# Nanobody substitutions against a Deinococcus 8-oxo-dGTP diphosphatase

The target is 8-oxo-dGTP diphosphatase from Deinococcus: MTATFYLIVWLVVQDESGRVLLGRRDGTGYMSGLWGLPGGRVERGEALMSAAVREVQEELGLRVEPDSLRPLGVSRFDIDGMQGTDFLFLTHVWAGAPTPLDHTSEVGWFAPNALPGDCLPWLPDVLEAHLTRGAWLTEQLDGVAGVRILSP

The starting nanobody, numbered sequentially along its chain: QVQLQESGGGLVQAGGSLRLSCAKSGRTSSVSAMGWFRQAPGKEREFVAAIFWKNGLTNYADSVKGRFTILRDKGMNTAYLQMNSLEPEDTAVYYCAAVSIRGIDDDEHVFWGQGTQVTVSS

Co-folded model of the target and the binder:
């Protein structure tokens, strides 16, 4: 099998009460869609912050200025034969109302310590490490529960 | 790779109960949910029940609500489907499924068991 290396951005949109915006994935075919952050693959020739802005607009209909983005760090993953890097960003500033658009069936605001039970399995631990504890480098590996925090 | 080992099927009279088991093994850390689908002769495979692995949230097809219960034992890497008040219409091959997903557009993987026959006689 040819191994693919994924270069992924995720955007945490956080409101004044500390809740984060999630979208529910559409069209899974089985077991209902999972809640996750807006994000996706960085396209060839695309800057990281441009990808984060594009994805949140496409999926949730929000306009976010690249200058409002703050890095939350990097999570390297090698899970179930898939490897890549998650680049995490945070914004507190946006225009528009969250709307379920491309590949998204539902939107919702959640406290980062009370995420829905049907969210992406890696999301609670990655948010705890990067958003809550301030880690800037983590790993997600096969056979290891949760995330490994590599930053101070 | 996720591998699924199913057990618990068989023949039961209407009104009776059966419990299906499905143990996952291999690279299981990315499994986000487990569940069952079923396929009666001449019909499409249909959803029965699912459980999200980390938080235990459950989802059921309308046709089985109140009669079937899905449970998990995280220590044994096993899901269970308790099927009560069985009716002849529940007769089907029941397939355990495990879903592995990262949230990237094309990354959903579904792993299937070999299927377990459940036959409900009148």

Every structure here is computed, and every gain, loss or unchanged result is an estimate rather than a measurement.

## The binder's CDR loops

The first mutant is Trp53Leu + Arg102Leu, in CDR2 and CDR3. The starting nanobody has no reliable placement on the target, so neither original residue has known partners. The result is a predicted loss. Exchanging an aromatic ring and a positive charge for leucines leaves the placement unresolved, with no contacts to explain the decline. The starting sequence remains the working design.

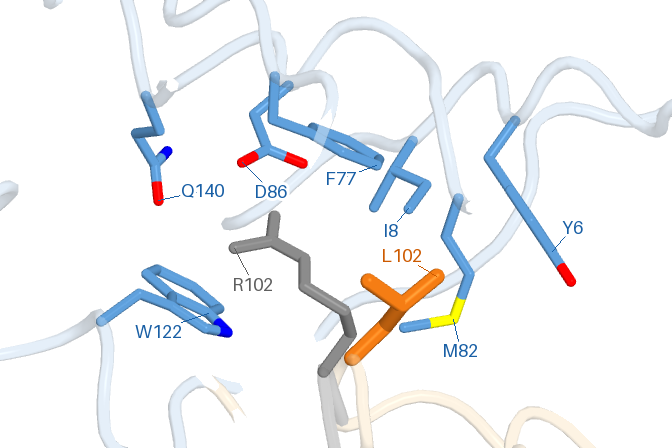
Arg102Leu near target Phe77, Asp86 and Trp122, with the old side chain in gray, the new one in orange and target residues in blue. The close-ups each come from a single predicted structure, whose polar contacts are dashed; the description keeps to bonds found in a majority of the models.

Asp106Glu lengthens an acidic CDR3 side chain that has no established contacts. The modelled interface deteriorates. The binding mode is still uncertain, so extra reach at this position appears insufficient by itself, and the substitution is set aside.

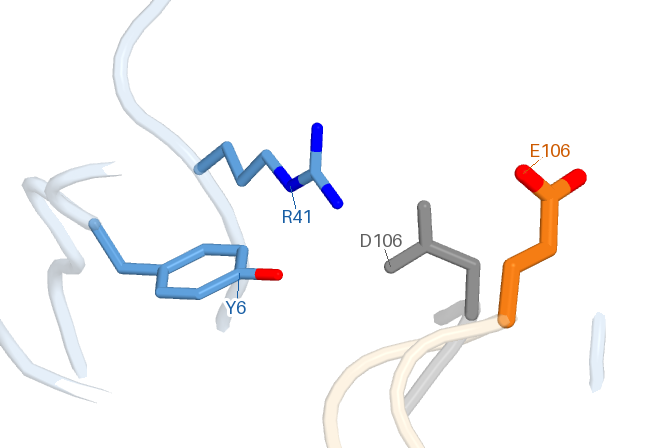
Asp106Glu with target Tyr6 and Arg41.

Ser32Arg + Asp105Glu puts a long cation in CDR1 and extends another CDR3 acid, again at positions without defined partners. A predicted loss follows. This mutant also fails to settle on the target, leaving the cause unclear, and neither substitution is kept.

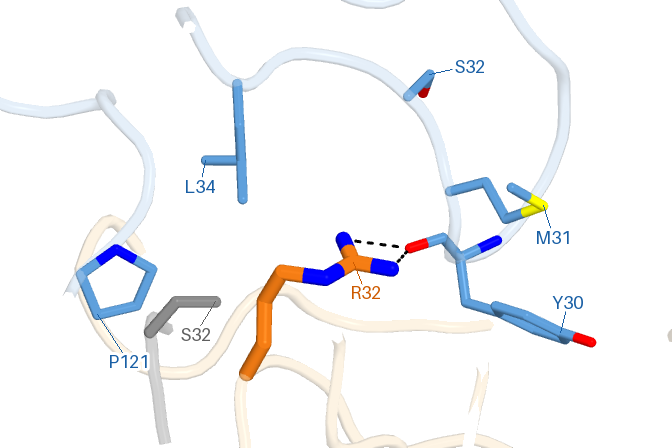
Ser32Arg with target Tyr30, Met31, Leu34 and Pro121.

Asn55Tyr + Ala97Tyr adds aromatic rings to CDR2 and the base of CDR3, where no contacts can be assigned to the original residues. The modelled interface gets worse. The added bulk yields no dependable arrangement to interpret, and the starting sequence stays.

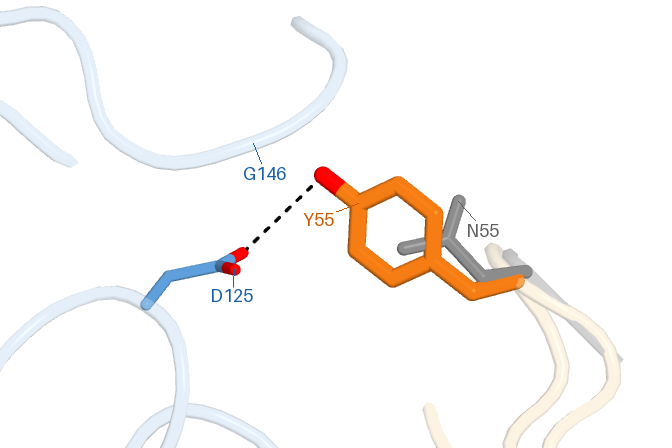
Asn55Tyr near target Asp125 and Gly146, with the old binder superimposed on the new pose.

Val31Leu + Val99Ile + Asp106Glu adds one carbon each to a CDR1 side chain and two CDR3 side chains, all without known partners. The predicted gain is large, and this mutant becomes the working design. The nanobody now has a well-defined pose. Its Leu31 rests against target Ile79, Trp122 and Gln140, Ile99 lies against target Tyr30, and Glu106 forms a salt bridge with target Arg41.

The larger aliphatic groups may fill space that valine leaves open. Since Asp106Glu alone gives a loss, the improvement seems to need at least one of the hydrophobic substitutions, though their individual shares are unknown.

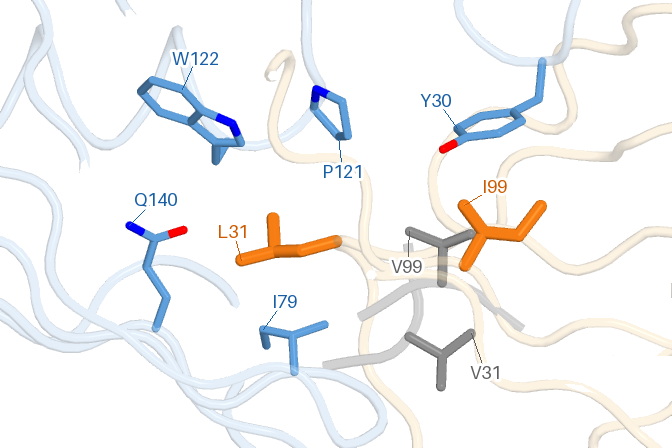
Val31Leu and Val99Ile among target Tyr30, Ile79, Trp122 and Gln140, with the old binder superimposed on the new pose.

## Around target Tyr30 and Trp122

Asn59Ser + Arg102Trp alters two well-connected residues. In CDR2, Asn59 hydrogen-bonds to the backbone of target Tyr30 and Ser32 and also leans on Tyr30. In CDR3, Arg102 lies against target Phe77, Met82 and Trp122, pairs with Asp86, and hydrogen-bonds to Gln140 and, through its own backbone, to Trp122.

The modelled interface deteriorates sharply, and the mutant is discarded. The defined pose disappears. Serine may be too short to replace the amide's bonds, and tryptophan cannot supply a salt bridge, but either substitution could be responsible.

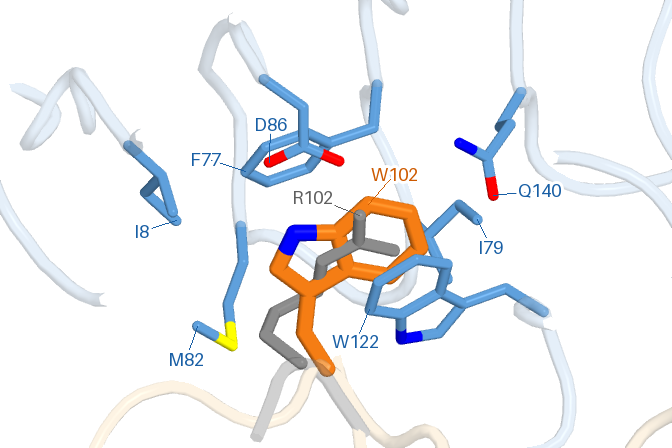
Arg102Trp with target Phe77, Met82, Asp86, Trp122 and Gln140.

Next is Leu31Arg + Asp105Gly + His109Pro. Binder Leu31 sits against target Ile79, Trp122 and Gln140, while in CDR3 Asp105 pairs with target Arg25 and His109 touches target Met82. Together they give a predicted loss and are not retained.

Arg31 contacts target Pro121 and bonds to the backbone of Leu141, Val144 and Gly146. Gly105 only grazes target Arg25, Thr28 and Gly29, and Pro109 meets target Tyr30. Elsewhere, binder Arg27 and Thr28 release target Asp142 and Gly143, and binder Lys54 loses its salt bridge with target Asp125. The new hydrogen bonds probably fail to repay the lost charge pairs and leucine packing.

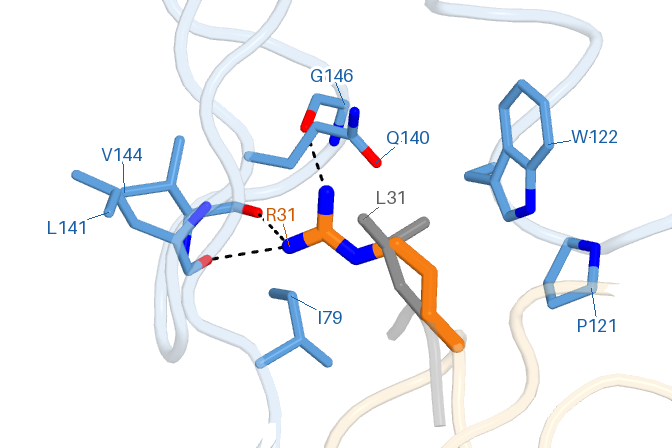
Leu31Arg with target Ile79, Pro121, Trp122, Leu141, Val144 and Gly146.

Phe52Trp + His109Trp enlarges two rings: Phe52 in CDR2, which rests on target Leu34, and His109, which touches target Met82. The modelled interface worsens, so the working design stands. Trp52 reaches target Met31 as well as Leu34, and Trp109 contacts target Tyr30. However, binder Val2, Arg27 and Phe37 lose target Asp80, Asp142 and Tyr30, respectively. The bulkier rings may win local contact at the expense of the surrounding fit.

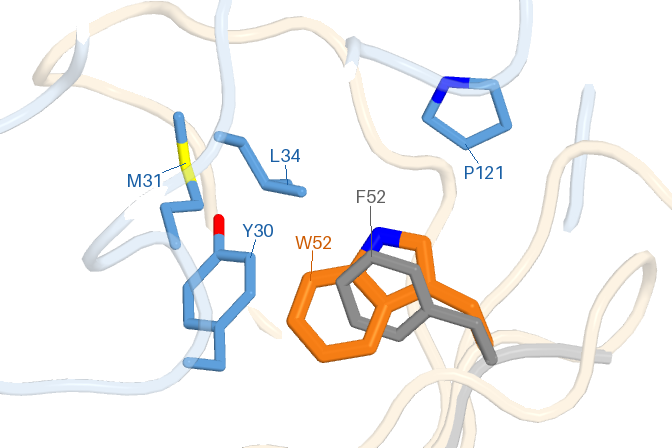
Phe52Trp with target Tyr30, Met31, Leu34 and Pro121.

Ile101Val removes one carbon from a CDR3 residue that contacts target Tyr30, Met31 and Pro121 and makes a backbone hydrogen bond to Trp122. This brings a predicted gain, and valine joins the working design. Val101 keeps the Pro121 contact and the backbone bond but gives up Tyr30 and Met31, while binder Leu31 loses target Ile79. The contacts do not explain the gain; perhaps a smaller branched side chain lets the loop sit more comfortably.

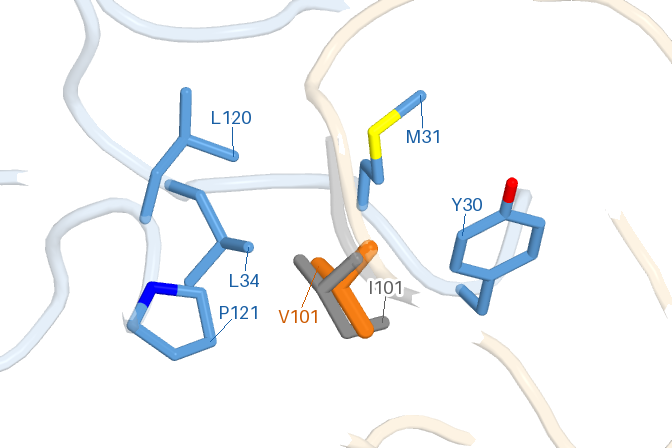
Ile101Val with target Tyr30, Met31, Leu34, Leu120 and Pro121.

## The target loops at Asp80 and Asp142

Arg27Glu + Asn59Thr + Phe111Tyr changes all three CDRs. Binder Arg27 lies against target Asp142 and Gly143, Asn59 bonds to the backbone of target Tyr30 and Ser32, and Phe111 just brushes target Asp80. The predicted loss is large, and all three substitutions are dropped. No reliable pose remains. Glu27 could be repelled by target Asp142, and threonine may miss the bonds that asparagine makes. Both mutants that replace Asn59 lose the pose, although neither changes it alone.

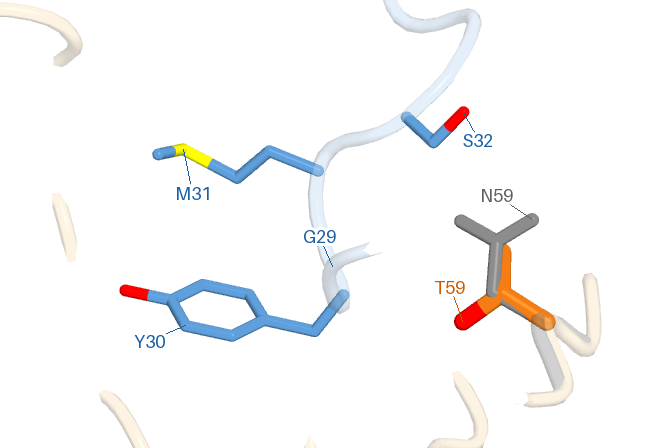
Asn59Thr beside target Gly29, Tyr30, Met31 and Ser32, with the mutant superimposed on the earlier design's pose.

Val110Thr swaps a methyl for a hydroxyl in a CDR3 residue that touches target Tyr30. The modelled interface is essentially unchanged in quality, and the working design keeps valine. Thr110 bonds to the backbone of target Asp80 and contacts Gly81 and Met82, while binder Phe111 settles against target Asp80 and Gly81. Meanwhile, binder Arg27 and Thr28 lose their hold on target Asp142 and Gly143. Gains at one loop appear to cancel losses at the other.

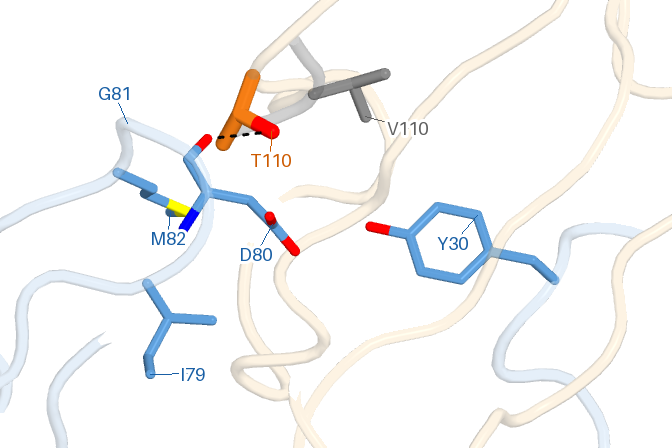
Val110Thr with target Tyr30, Asp80, Gly81 and Met82.

Ser29Glu + Ser32Asp + Ala33Ile reworks CDR1. Binder Ser29 contacts target Ile79 and Asp142, Ser32 hydrogen-bonds to target Asp80, and Ala33 has no consistent partner. The outcome is a predicted loss, and the mutant is set aside.

The nanobody shifts, leaving Asp32 against target Pro121, with Glu29 and Ile33 only skimming target Gly143 and Leu34. Binder Arg27 and Ser30 form new polar links to target Asp142, and binder Phe52 reaches target Met31. However, the salt bridge from binder Lys24 to target Asp80 breaks, as do the CDR1 contacts with target Gly143. Adding two acids beside target aspartates plausibly drives the rearrangement.

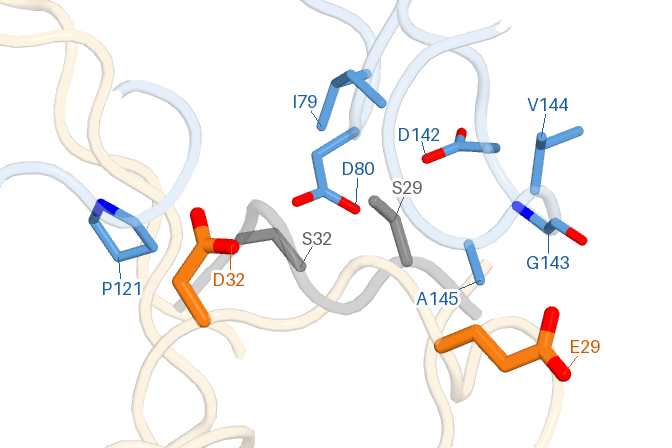
Ser29Glu and Ser32Asp with target Ile79, Asp80, Pro121, Asp142 and Gly143.

## CDR3 and the neighbouring loops

Arg102Ile replaces only the arginine that lies among target Phe77, Met82 and Trp122 and bonds to Asp86 and Gln140. The modelled interface deteriorates, so arginine stays. Ile102 contacts target Tyr6 and Phe77 and preserves the backbone bond to Trp122, but both polar side-chain links vanish. Binder Leu31 and Phe52 gain some packing, while Arg27, Thr28 and Phe37 lose contacts. The site seems to favor a long nonpolar stem with a positive tip, which fits the losses in the leucine and tryptophan mutants too.

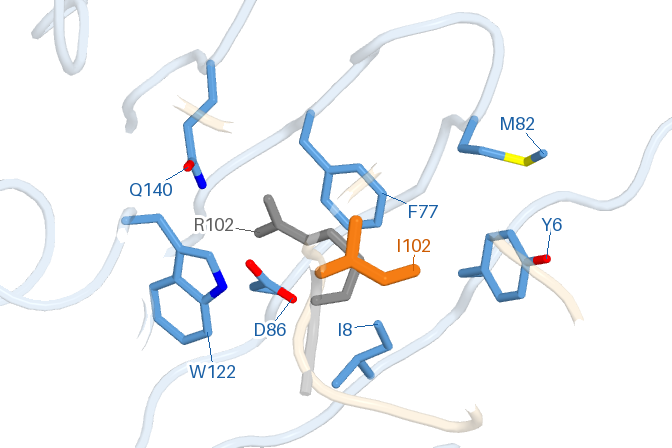
Arg102Ile with target Tyr6, Phe77, Met82, Asp86, Trp122 and Gln140.

Leu57Trp + His109Pro changes a CDR2 leucine that touches target Asp118 and the CDR3 histidine against target Met82. The modelled interface improves, and both substitutions enter the working design. Trp57 spans target Leu34 and Asp118, and Pro109 rests on target Tyr30. Binder Asn59 trades its Tyr30 packing for a bond to the backbone of target Gly29, and binder Leu31 reaches target Gly146. At target Arg41, binder Glu106 gains contact as Ile104 and Glu108 let go.

The broad indole may cover more surface while proline steadies CDR3. His109Pro also appears in an earlier losing mutant, so it is no guarantee of a gain, and neither substitution can take sole credit.

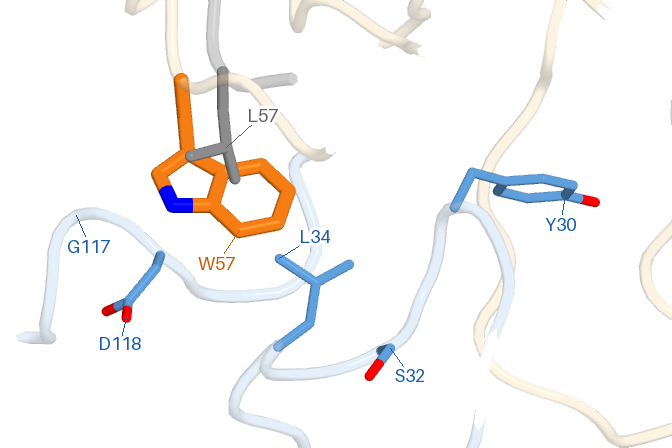
Leu57Trp with target Tyr30, Ser32, Leu34, Gly117 and Asp118.

Ser32Asn + Glu106Leu replaces the CDR1 serine bonded to target Asp80 and the CDR3 glutamate lying against target Tyr6 and Arg41. A large predicted loss results, and the working design is unchanged. The mutant has no dependable pose. Asparagine may crowd a site suited to serine, while leucine removes a negative charge beside the target's arginine; the two effects cannot be separated.

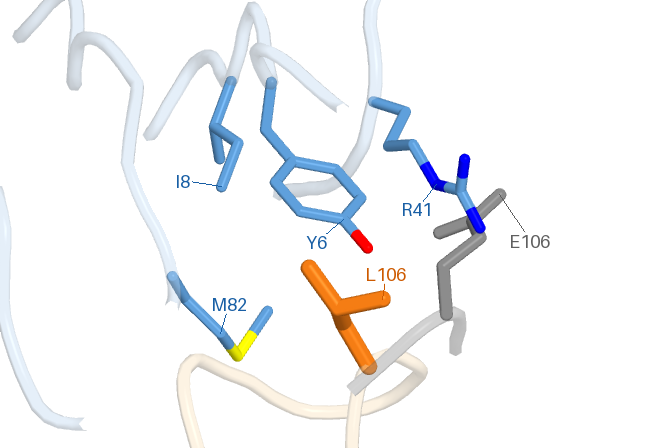
Glu106Leu with target Tyr6, Ile8, Arg41 and Met82.

## The whole interface

The best design carries Val31Leu + Leu57Trp + Val99Ile + Ile101Val + Asp106Glu + His109Pro. It has a confidently modelled interface and represents a large predicted gain over the start.

Its sequence: QVQLQESGGGLVQAGGSLRLSCAKSGRTSSLSAMGWFRQAPGKEREFVAAIFWKNGWTNYADSVKGRFTILRDKGMNTAYLQMNSLEPEDTAVYYCAAISVRGIDEDEPVFWGQGTQVTVSS

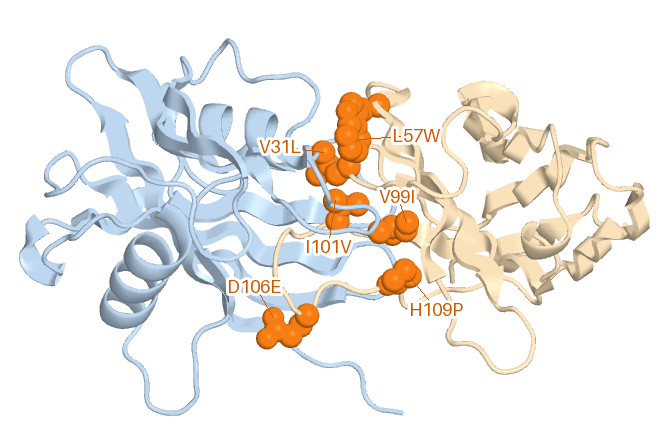
The final complex, with the target in pale blue, the binder in pale orange and side chains that differ from the start as orange spheres.

The predictions favor a binder that combines nonpolar packing with well-placed charges. Arginine at binder position 102 has direct support from a single substitution, and it spans target Phe77, Met82, Trp122 and Asp86. Valine is preferred to isoleucine at binder 101, beside target Pro121. In the model, binder Ile104 covers target Tyr6, Ile8 and Trp10, while acids at binder 105 and 106 face target Arg25 and Arg41.

Target Tyr30 is a hub, surrounded by binder Phe37, Phe47, Ile99, Val101, Asp107 and Pro109, with binder Asn59 bonding to its backbone. Leucine at binder 31 suits target Trp122, and tryptophan at binder 57 suits target Leu34 and Asp118. Binder Lys24 and Ser32 hold target Asp80, and binder Lys54 pairs with target Asp125. Position 110 of the binder tolerates either valine or threonine.

The predictions argue against a hydrophobic replacement for binder Arg102. With less certainty, because the substitutions come in combinations, they also disfavor replacing Asn59, enlarging Ser32, adding acids to CDR1, removing the acids at 105 and 106, and placing tryptophans at 52 and 109.